# An antibody Fv against a halocyanin domain-containing protein

The starting design was an antibody Fv modelled against a loop-rich surface of a halocyanin domain-containing protein from Halobacteriales.

Target: MTLSRRRYLAALGGSAGVALAGCGGGDVNRTTYEAESVSAPEEVSDYVSASSNFDGTMVDLTGRDEIEVTVGVQGNGSYYAFGPPAITVSTGTTVTWRWTGRGNAHNVASQGGGPLNSSLTAEEGHTYDHTFEQSGVYLYKCNPHEFQGMKGAVVVE

Starting design: VH: EVQLVESGGGLVQPKGSLKLSCAASGFTFSDRWMNWVRQAPGKGLEWVARIRTKPNSYATYYADSVKDRFTISRDDSQSMLYLQMNNLKTEDTAMYYCVRDVGNDDGDDSFLGLDYWGQGTLVTVSA VL: DIQMTQSTSSLSASLGDRVTISCRASQDIKEKLNWYQQKPDGTVKVLIYYAKYLKSGVPSRFSGSGSGTDYSLTISNLEQEDIATYFCQQSLIPSVTFGGGTKLEIK

The two are predicted to dock like this:
């Protein structure tokens, strides 16, 4: 379900299914934070729509210093998804990717010439951090599972 | 600290049998595919067998050179991997390695590698 | 089955050199190619997954490249501890196969 741009509330609470405390076979599709959703830009939607857990929206995490994206959440026929698959953050935000250990080995790698380049691993609890200092659209993927749809985006504002 | 410790190697005559064991620790054994890989003296590495996990009914795979003679099995409750070797031949002489797979049975489309290896156990088949 | 060929069986180089070890597959393996190091004592470790991704803890002087049927492992700034035999291995299909190995010696 796509939401129009709205006035934001800086609050924790019930939100659309883009909150990442997972559901279904694994509750890892949801964030540990409740946040508003915003419509994804066309560039993000064109890329991330390959992922079965993308609903056309981004989780708005602007104003936070540190946030977490889960690697290996339920999606794309297995544990081949990022949760959330699309987020927007402020410049200076550190994003931590954390592996569930599900879905075989994953990595976080920029599509094109971007800065993301994690190890490829299946170890539960592995983390990879990146601090985004420049605004822009950062598309990324898991290389082994790209064709299953394991793709994500960070929009930095 | 993943550890894989093989045992059960030794000297055996042709047409004999031997059962190898591998004790695993430091990871959730029941979640990971497991393999045997061997290396004949002075030769390269040869994959021998793989066993998957319970969600895939412990499906097994064998190299053609050992098919119908070797049986891979596992005991998840004791974190043990086994290789039953029957009708042994002199060309089965090798160091046999217990090897953890990156793979698990959360989905079945990507196999990436053999990430932890034991020290091996030597099998010598000689008249 | 997929045959893996390492055309160089033995290679000598000096400390500090850059060396490249080649591996060819009998068909396109879609970068599903791993590299392993076997030390003289028999110890085996994976170095690289999926053609180019280093396992955690592997020194950055190791790198992998290639696509399709042709792959290589490069060791920059060769060190004494790099004395080993290096194997490539395809992981495209369940019946995985290794190259014949390349023994690296340091002069």
């Amino acid at each position: 379900m796509t939401l129009s741009r709205r006035r934001y509330l800086a609050a924790l609470g019930g939100s659309a299914g883009v909150a990442l405390a997972g559901c279904g076979g694994g509750d890892v599709n949801r964030t540990t934070y409740e946040a508003e959703s915003v419509s994804a830009p066309e560039e993000v939607s064109d890329y991330v729509s390959a992922s079965s857990n993308f609903d056309g929206t981004m989780v708005d995490l602007t104003g936070r210093d540190e946030i977490e994206v889960t690697v290996g959440v339920q999606g794309n026929g297995s544990y081949y998804a990022f949760g959330p698959p699309a987020i927007t953050v402020s410049t200076g935000t550190t994003v931590t990717w954390r592996w569930t250990g599900r879905g075989n080995a994953h990595n976080v790698a920029s599509q094109g010439g971007g800065p993301l380049n994690s190890s490829l691993t299946a170890e539960e609890g592995h983390t990879y951090d990146h601090t985004f200092e420049q605004s822009g659209v950062y598309l990324y993927k898991c290389n082994p599972h790209e064709f299953q749809g394991m793709k994500g985006a960070v929009v930095v504002e | 600290e993943v550890q894989l410790v093989e045992s059960g190697g030794g000297l055996v005559q042709p047409k004999g049998s031997l059962k190898l064991s591998c004790a695993a620790s430091g990871f959730t054994f029941s979640d990971r595919w497991m393999n045997w890989v061997r290396q004949a003296p002075g030769k390269g590495l040869e994959w021998v067998a793989r066993i998957r996990t319970k969600p895939n009914s412990y499906a097994t795979y064998y190299a053609d050179s050992v098919k119908d003679r070797f049986t891979i099995s596992r005991d998840d409750s004791q974190s043990m991997l086994y290789l039953q070797m029957n009708n042994l031949k002199t060309e089965d002489t090798a160091m046999y390695y217990c090897v953890r797979d990156v793979g698990n049975d959360d989905g079945d489309d990507s196999f990436l590698g053999l990430d932890y290896w034991g020290q091996g156990t030597l099998v010598t088949v000689s008249a | 089955d997929i045959q893996m060929t390492q055309s160089t069986s033995s290679l000598s180089a000096s400390l500090g050199d850059r060396v490249t070890i080649s591996c060819r597959a009998s068909q396109d393996i879609k970068e599903k190619l791993n590299w392993y190091q076997q030390k003289p004592d028999g110890t085996v470790k994976v170095l690289i997954y999926y053609a180019k991704y280093l396992k955690s803890g592997v020194p950055s002087r190791f790198s992998g490249s290639g696509s399709g049927t042709d792959y290589s492992l490069t060791i920059s700034n060769l060190e004494q501890e790099d004395i080993a035999t290096y194997f490539c291995q395809q992981s495209l299909i369940p019946s995985v196969t290794f190259g014949g190995g390349t023994k690296l010696e340091i002069k």

Numbering is sequential along each chain, not an antibody scheme. CDR-H3 lay against the target's S78–Y79 and G101–A105 stretches, while heavy-chain R32 and R100 formed salt bridges with target E123. In CDR-L2, light-chain Y50 rested on target P144, and light-chain Y53 on target L120 and N143. All structures and binding effects were computed, not measured.

## Step 1

Heavy-chain P55A + light-chain K55A replaced two residues without steady target contacts. Against the parent sequence, the variant won by a wide margin on predicted affinity and was carried forward.

Light-chain A55 only grazed target S119 and L120, but neighbouring light-chain L54 gained a backbone-to-backbone hydrogen bond with target L120. Light-chain Y53 lost its hydrogen bond to target N143. Removing the long lysine may have let CDR-L2 settle closer, although an indirect contribution from heavy-chain A55 remained possible.

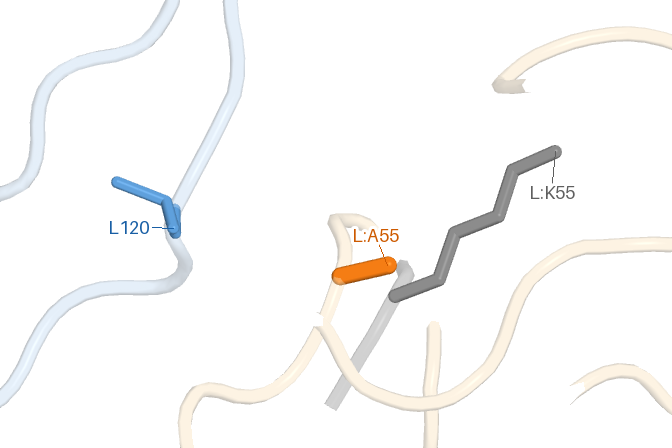
Light-chain K55A near target L120, with the old side chain gray, the new one orange and the target blue. In every panel, a dashed line is a polar contact in that particular model; the description keeps to bonds found in a majority of the models.

## Step 2

Heavy-chain R100S removed a CDR-H3 arginine paired with target E123. The variant was expected to bind far more weakly than the parent and was dropped.

No reliable pose emerged. Serine has neither arginine's reach nor its charge, and may have left target E123 less well compensated beside acidic heavy-chain D115.

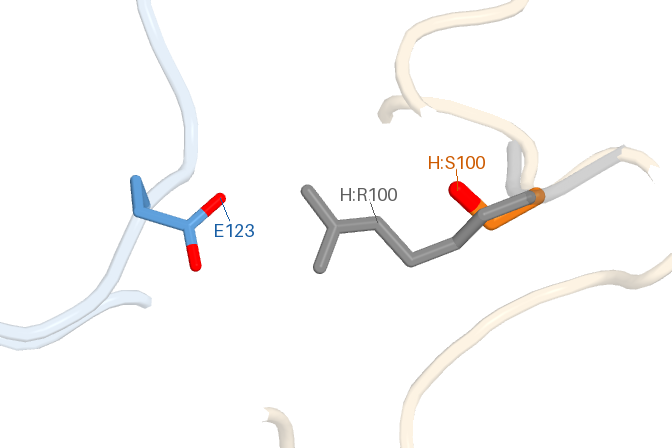
Heavy-chain R100S, laid onto the parent's pose near target E123.

## Step 3

Light-chain Y49T + Y53R replaced two tyrosines resting on target L120, the second also on target N143. With these substitutions, predicted affinity fell sharply, and the parent stayed.

The complex could not be modelled confidently. A short threonine and a charged arginine probably covered the hydrophobic leucine less well than two rings.

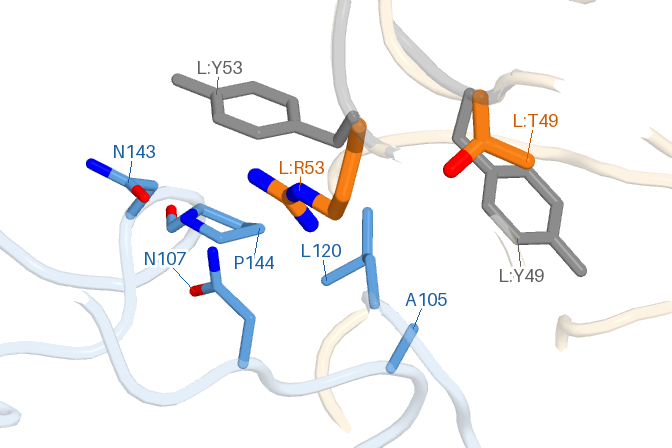
Light-chain Y49T + Y53R, laid onto the parent's pose near target L120, N143 and P144.

## Step 4

Light-chain L54Y + A55L changed the backbone partner of target L120 and the alanine grazing target S119 and L120. The modelled effect was to weaken binding greatly, so neither was kept.

Light-chain L55 packed against target S119, but light-chain Y54 lacked the backbone bond and only brushed target S118 and N117. The added bulk may have displaced the loop.

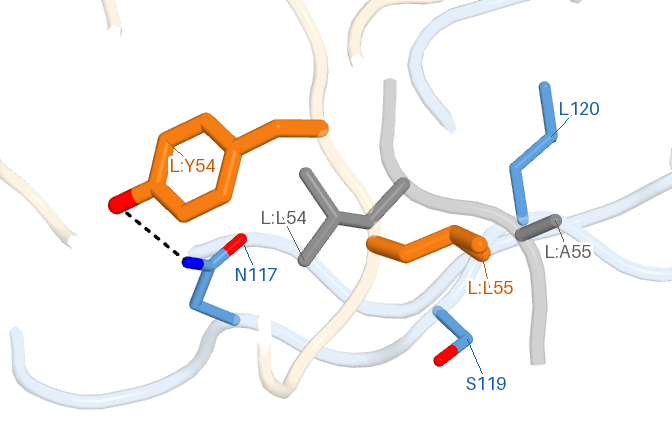
Light-chain L54Y + A55L near target N117, S119 and L120.

## Step 5

Heavy-chain D106E + light-chain Y53V altered two patches. The aspartate had bonded to target S78 through its backbone, touched target Y79 and G103, and paired with target R102; the tyrosine had covered target L120 and N143. Grafting both substitutions onto the parent greatly loosened its predicted grip, and they were discarded.

Without a dependable pose, the cause stayed uncertain. Either the longer acid or the missing ring could have spoiled the fit.

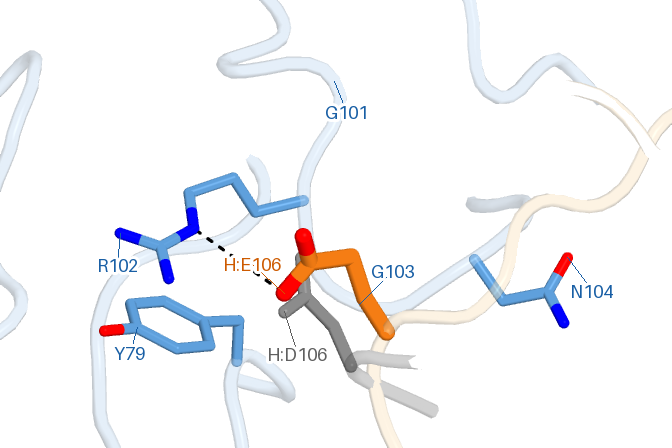
Heavy-chain D106E near target Y79, R102 and G103.

## Step 6

Heavy-chain D106E + light-chain Y53L replaced the same partners of target R102 and L120. Relative to the parent, the pair seemed to disfavor complex formation strongly in the model and was dropped.

Heavy-chain E106 kept the salt bridge but left target Y79, and heavy-chain N104 lost its bond to target G101. Light-chain L53 touched target L120, N143 and P144. The extra methylene may have shifted CDR-H3, though its effect was never separated from losing the tyrosine.

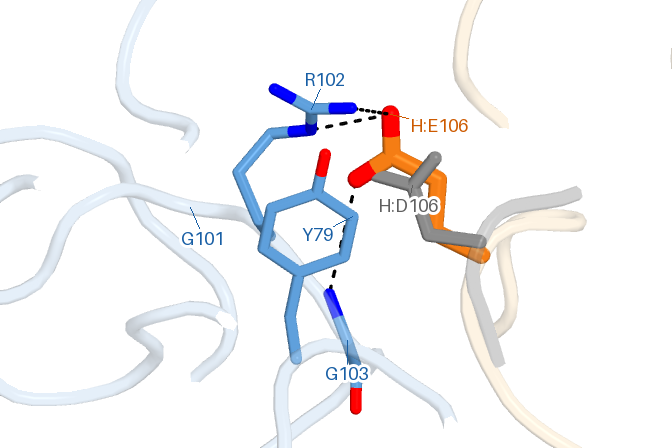
Heavy-chain D106E near target Y79 and G101–G103.

## Step 7

Heavy-chain N104D + L112S changed an asparagine hydrogen-bonded to target G101 and N104, and a leucine without steady contacts. Against the parent, the variant won on predicted affinity and replaced it.

Heavy-chain D104 bonded to the backbone of target G103 and N104, while heavy-chain S112 made no lasting contact. Heavy-chain V102 gained packing on target A122, and heavy-chain G107 and F111 gained backbone bonds to target S78 and N104, respectively. A carboxylate plausibly suited the target loop's backbone NH groups, but neither substitution was tested alone.

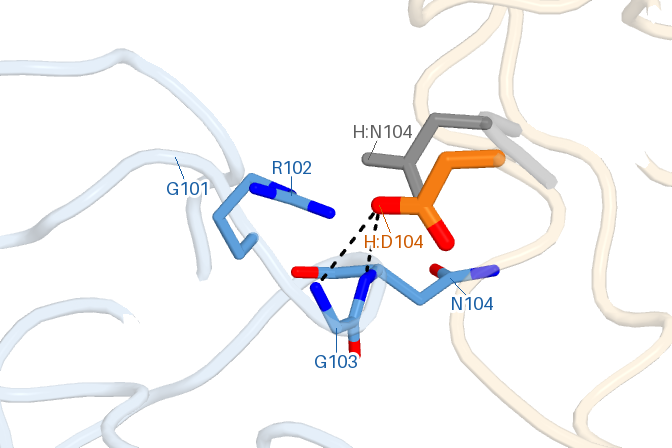
Heavy-chain N104D near target G101–N104.

## Step 8

Heavy-chain F111V + light-chain Y49N + S56N replaced rings lying on target N104 and L120, respectively, and a serine skimming target S119–T121 and H126. The variant was expected to bind much more weakly than the parent and was set aside.

Heavy-chain V111 kept its backbone bond but lost its packing, and both new asparagines only brushed the target. Heavy-chain D109 also lost contacts with target Y80, N104 and H145. Removing two rings probably left the interface underfilled.

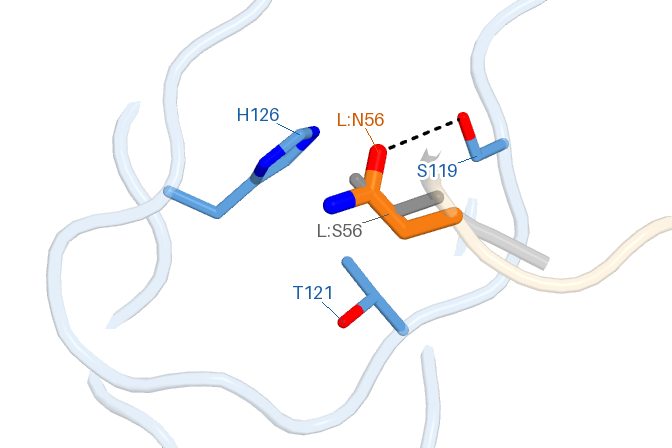
Light-chain S56N near target S119, T121 and H126.

## Step 9

Heavy-chain F111K + light-chain Y53Q replaced the ring on target N104 and the ring on target L120 and N143. With this modification, computed affinity fell steeply, and the parent stayed.

No pose was trustworthy enough to show contacts. Flexible polar side chains were probably poor substitutes for broad aromatic faces.

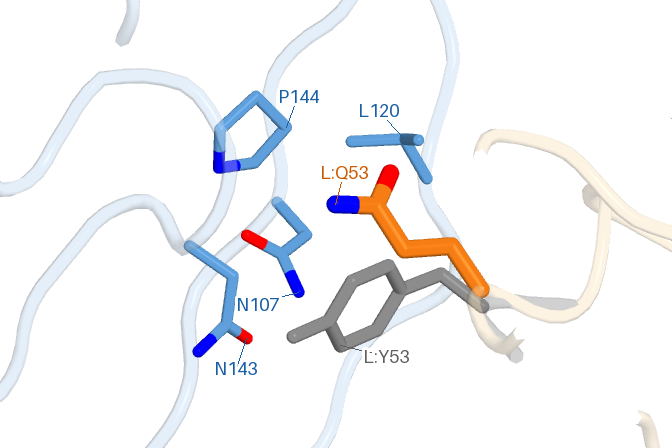
Light-chain Y53Q, laid onto the parent's pose near target L120, N143 and P144.

## Step 10

Light-chain Y50N + Y53E changed the tyrosines covering target P144, L120 and N143. Their predicted effect was to weaken binding severely, and neither was retained.

The variant's placement was again uncertain. Proline and leucine pack well against aromatic rings, which an amide and an acid were unlikely to mimic.

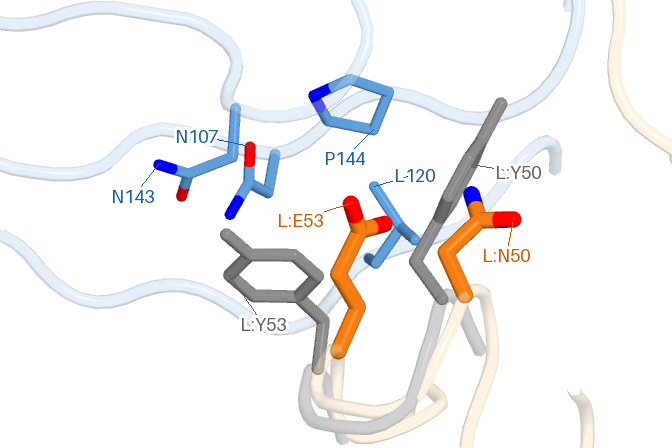
Light-chain Y50N + Y53E, laid onto the parent's pose near target L120, N143 and P144.

## Step 11

Heavy-chain D31R replaced a CDR-H1 aspartate that scarcely reached target R102. Grafting it onto the parent improved the predicted grip, and it was carried forward.

The new arginine packed against target R102 despite their like charges. Added contact surface apparently outweighed the repulsion, so charge alone would have been a misleading guide.

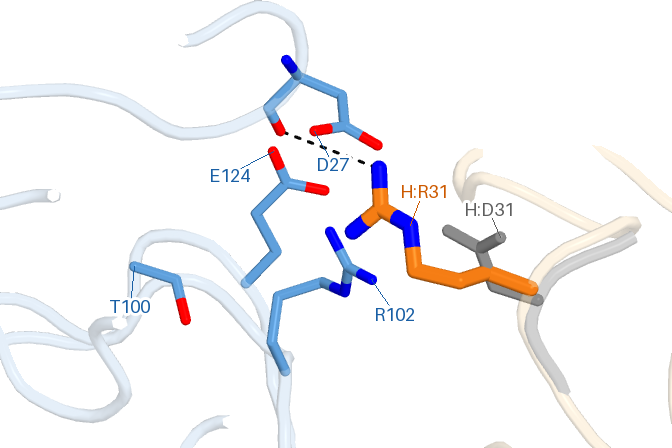
Heavy-chain D31R near target D27, T100, R102 and E124.

## Step 12

Heavy-chain V102T + light-chain P94S changed a valine resting on target A105 and A122, and a proline without steady contacts. In the model, the pair seemed to leave complex formation about the same, so the parent stayed.

Threonine, shaped like valine, preserved the packing and added a hydrogen bond to target N104; the serine made no steady contact. The new bond may merely have repaid the cost of desolvating a hydroxyl.

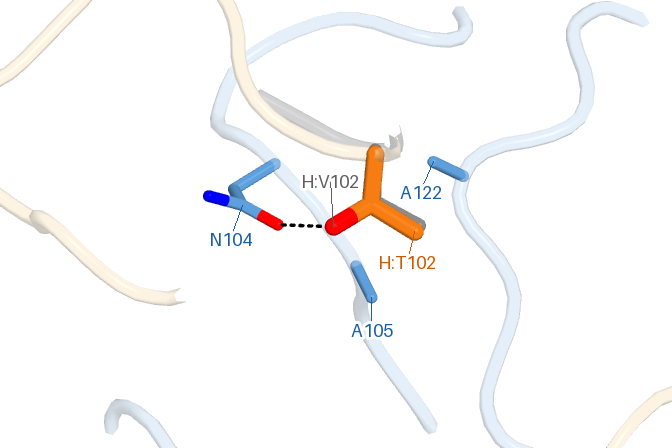
Heavy-chain V102T near target N104, A105 and A122.

## Step 13

Heavy-chain G107M replaced a glycine whose backbone bonded to target S78. Against the parent, the variant roughly tied on predicted affinity and was not adopted.

The methionine found no lasting partner. Among other shifts, heavy-chain D105 gained a salt bridge with target R102, while heavy-chain D106 left target Y79. Gains and losses apparently cancelled.

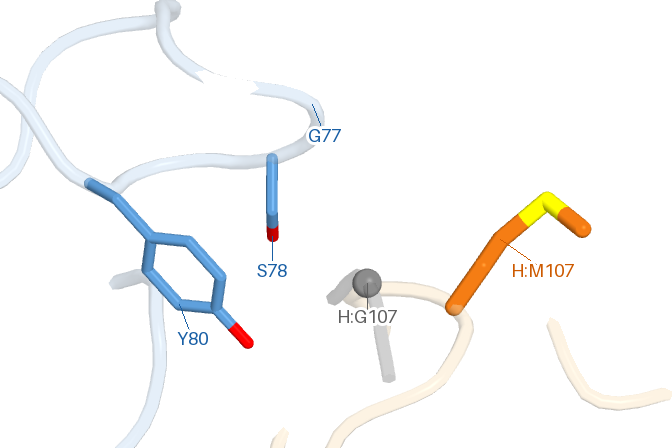
Heavy-chain G107M near target G77, S78 and Y80.

## Step 14

Light-chain L54R changed the residue whose backbone paired with that of target L120. The variant was expected to bind about as tightly as the parent, which was retained.

Arginine preserved that bond, suggesting that this position contributed mainly through its main chain and tolerated a side chain that left the loop in place.

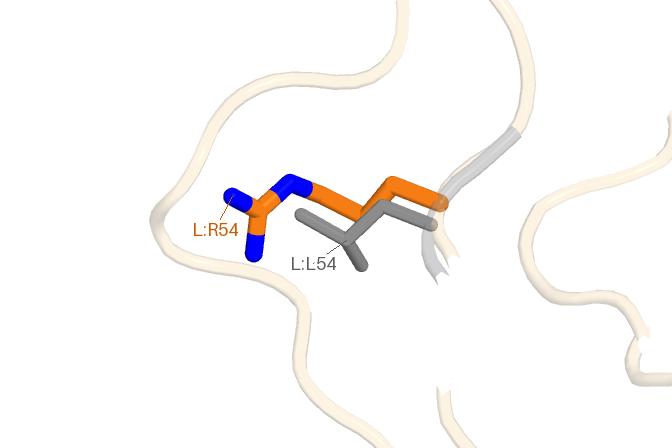
Light-chain L54R, with no target residue close enough to be drawn.

## Step 15

Heavy-chain R32N + G103V replaced an arginine then bonded to the backbone of target A122 and a glycine grazing target N104. With these substitutions, predicted affinity fell markedly, and both were discarded.

The asparagine made no steady contact, and the valine still only grazed target N104. Heavy-chain F111 gained packing, but heavy-chain R100 lost its salt bridge, and heavy-chain D104 and D106 lost bonds to the target backbone. Shorter reach, a stiffer CDR-H3 or both could have been responsible.

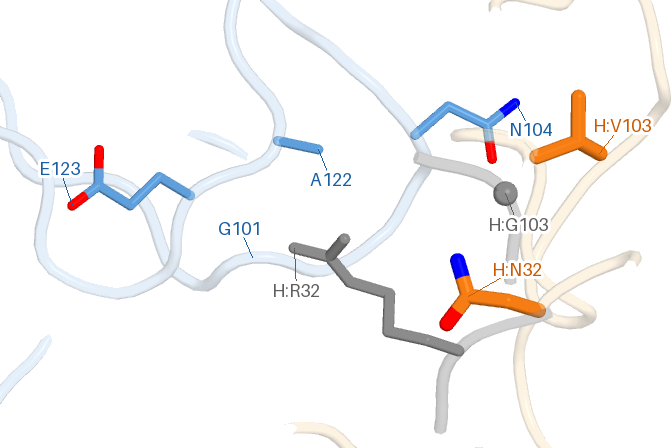
Heavy-chain R32N + G103V near target G101, N104, A122 and E123.

## Step 16

Heavy-chain R31W + D109E + light-chain Y49F changed an arginine lying against target R102, an aspartate contacting target Y80, N104 and H145, and a framework tyrosine on target L120. Their computed effect was to strengthen binding, and all three were kept.

Heavy-chain W31 spread over target G101, R102 and E124, heavy-chain E109 disengaged, and light-chain F49 still covered target L120. Heavy-chain T28 gained hydrogen bonds to target E124, and heavy-chain R32 switched from target A122 to G101, while heavy-chain R100 lost its salt bridge. Broader packing without charge repulsion may have helped, but no substitution was isolated.

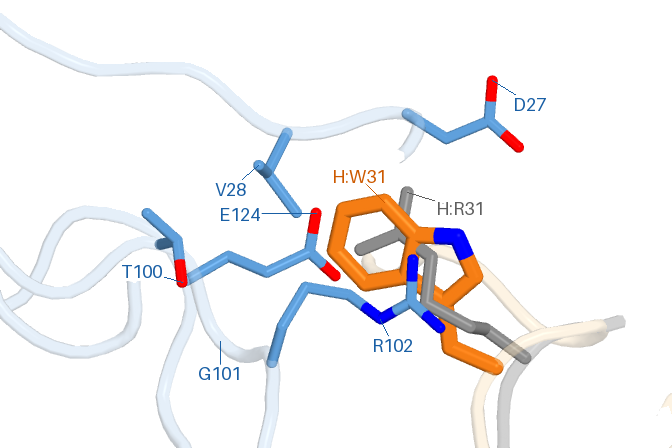
Heavy-chain R31W near target G101, R102 and E124.

## The final design and what the target favored

The best design came from step 16: VH: EVQLVESGGGLVQPKGSLKLSCAASGFTFSWRWMNWVRQAPGKGLEWVARIRTKANSYATYYADSVKDRFTISRDDSQSMLYLQMNNLKTEDTAMYYCVRDVGDDDGDESFSGLDYWGQGTLVTVSA VL: DIQMTQSTSSLSASLGDRVTISCRASQDIKEKLNWYQQKPDGTVKVLIFYAKYLASGVPSRFSGSGSGTDYSLTISNLEQEDIATYFCQQSLIPSVTFGGGTKLEIK

It carried heavy-chain D31W + P55A + N104D + D109E + L112S and light-chain Y49F + K55A. Its interface was modelled confidently, and it was predicted to bind far better than the start.

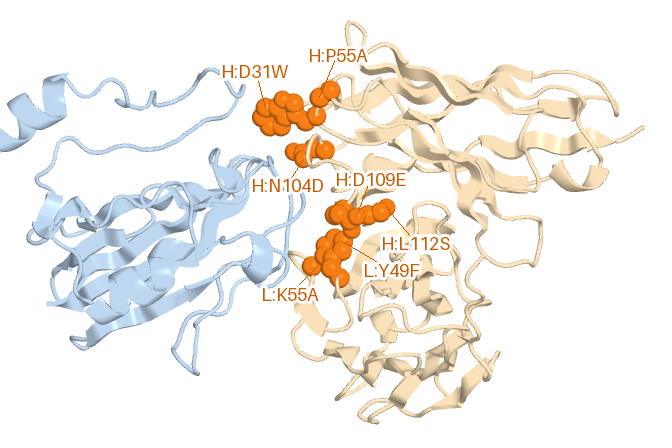
The final complex, with the target pale blue, the binder pale orange and side chains differing from the start as orange spheres.

On the heavy chain, the predictions favored a large side chain at 31 against target R102, aspartates at 104–106 around target R102–N104, and a small branched residue at 102 over target A105 and A122. Heavy-chain T28 and R32 supplied hydrogen bonds. On the light chain, they favored aromatic rings at 49, 50 and 53 over target L120, N143 and P144, with a small residue at 55 beside the backbone bond from 54.

They disfavored serine at heavy-chain 100, even though the final pose lacked the arginine's salt bridge. On the evidence of combined substitutions only, they also argued against removing the light-chain rings or heavy-chain F111, lengthening heavy-chain D106, enlarging light-chain 54 and 55 together, and shortening heavy-chain R32 while adding bulk at heavy-chain G103.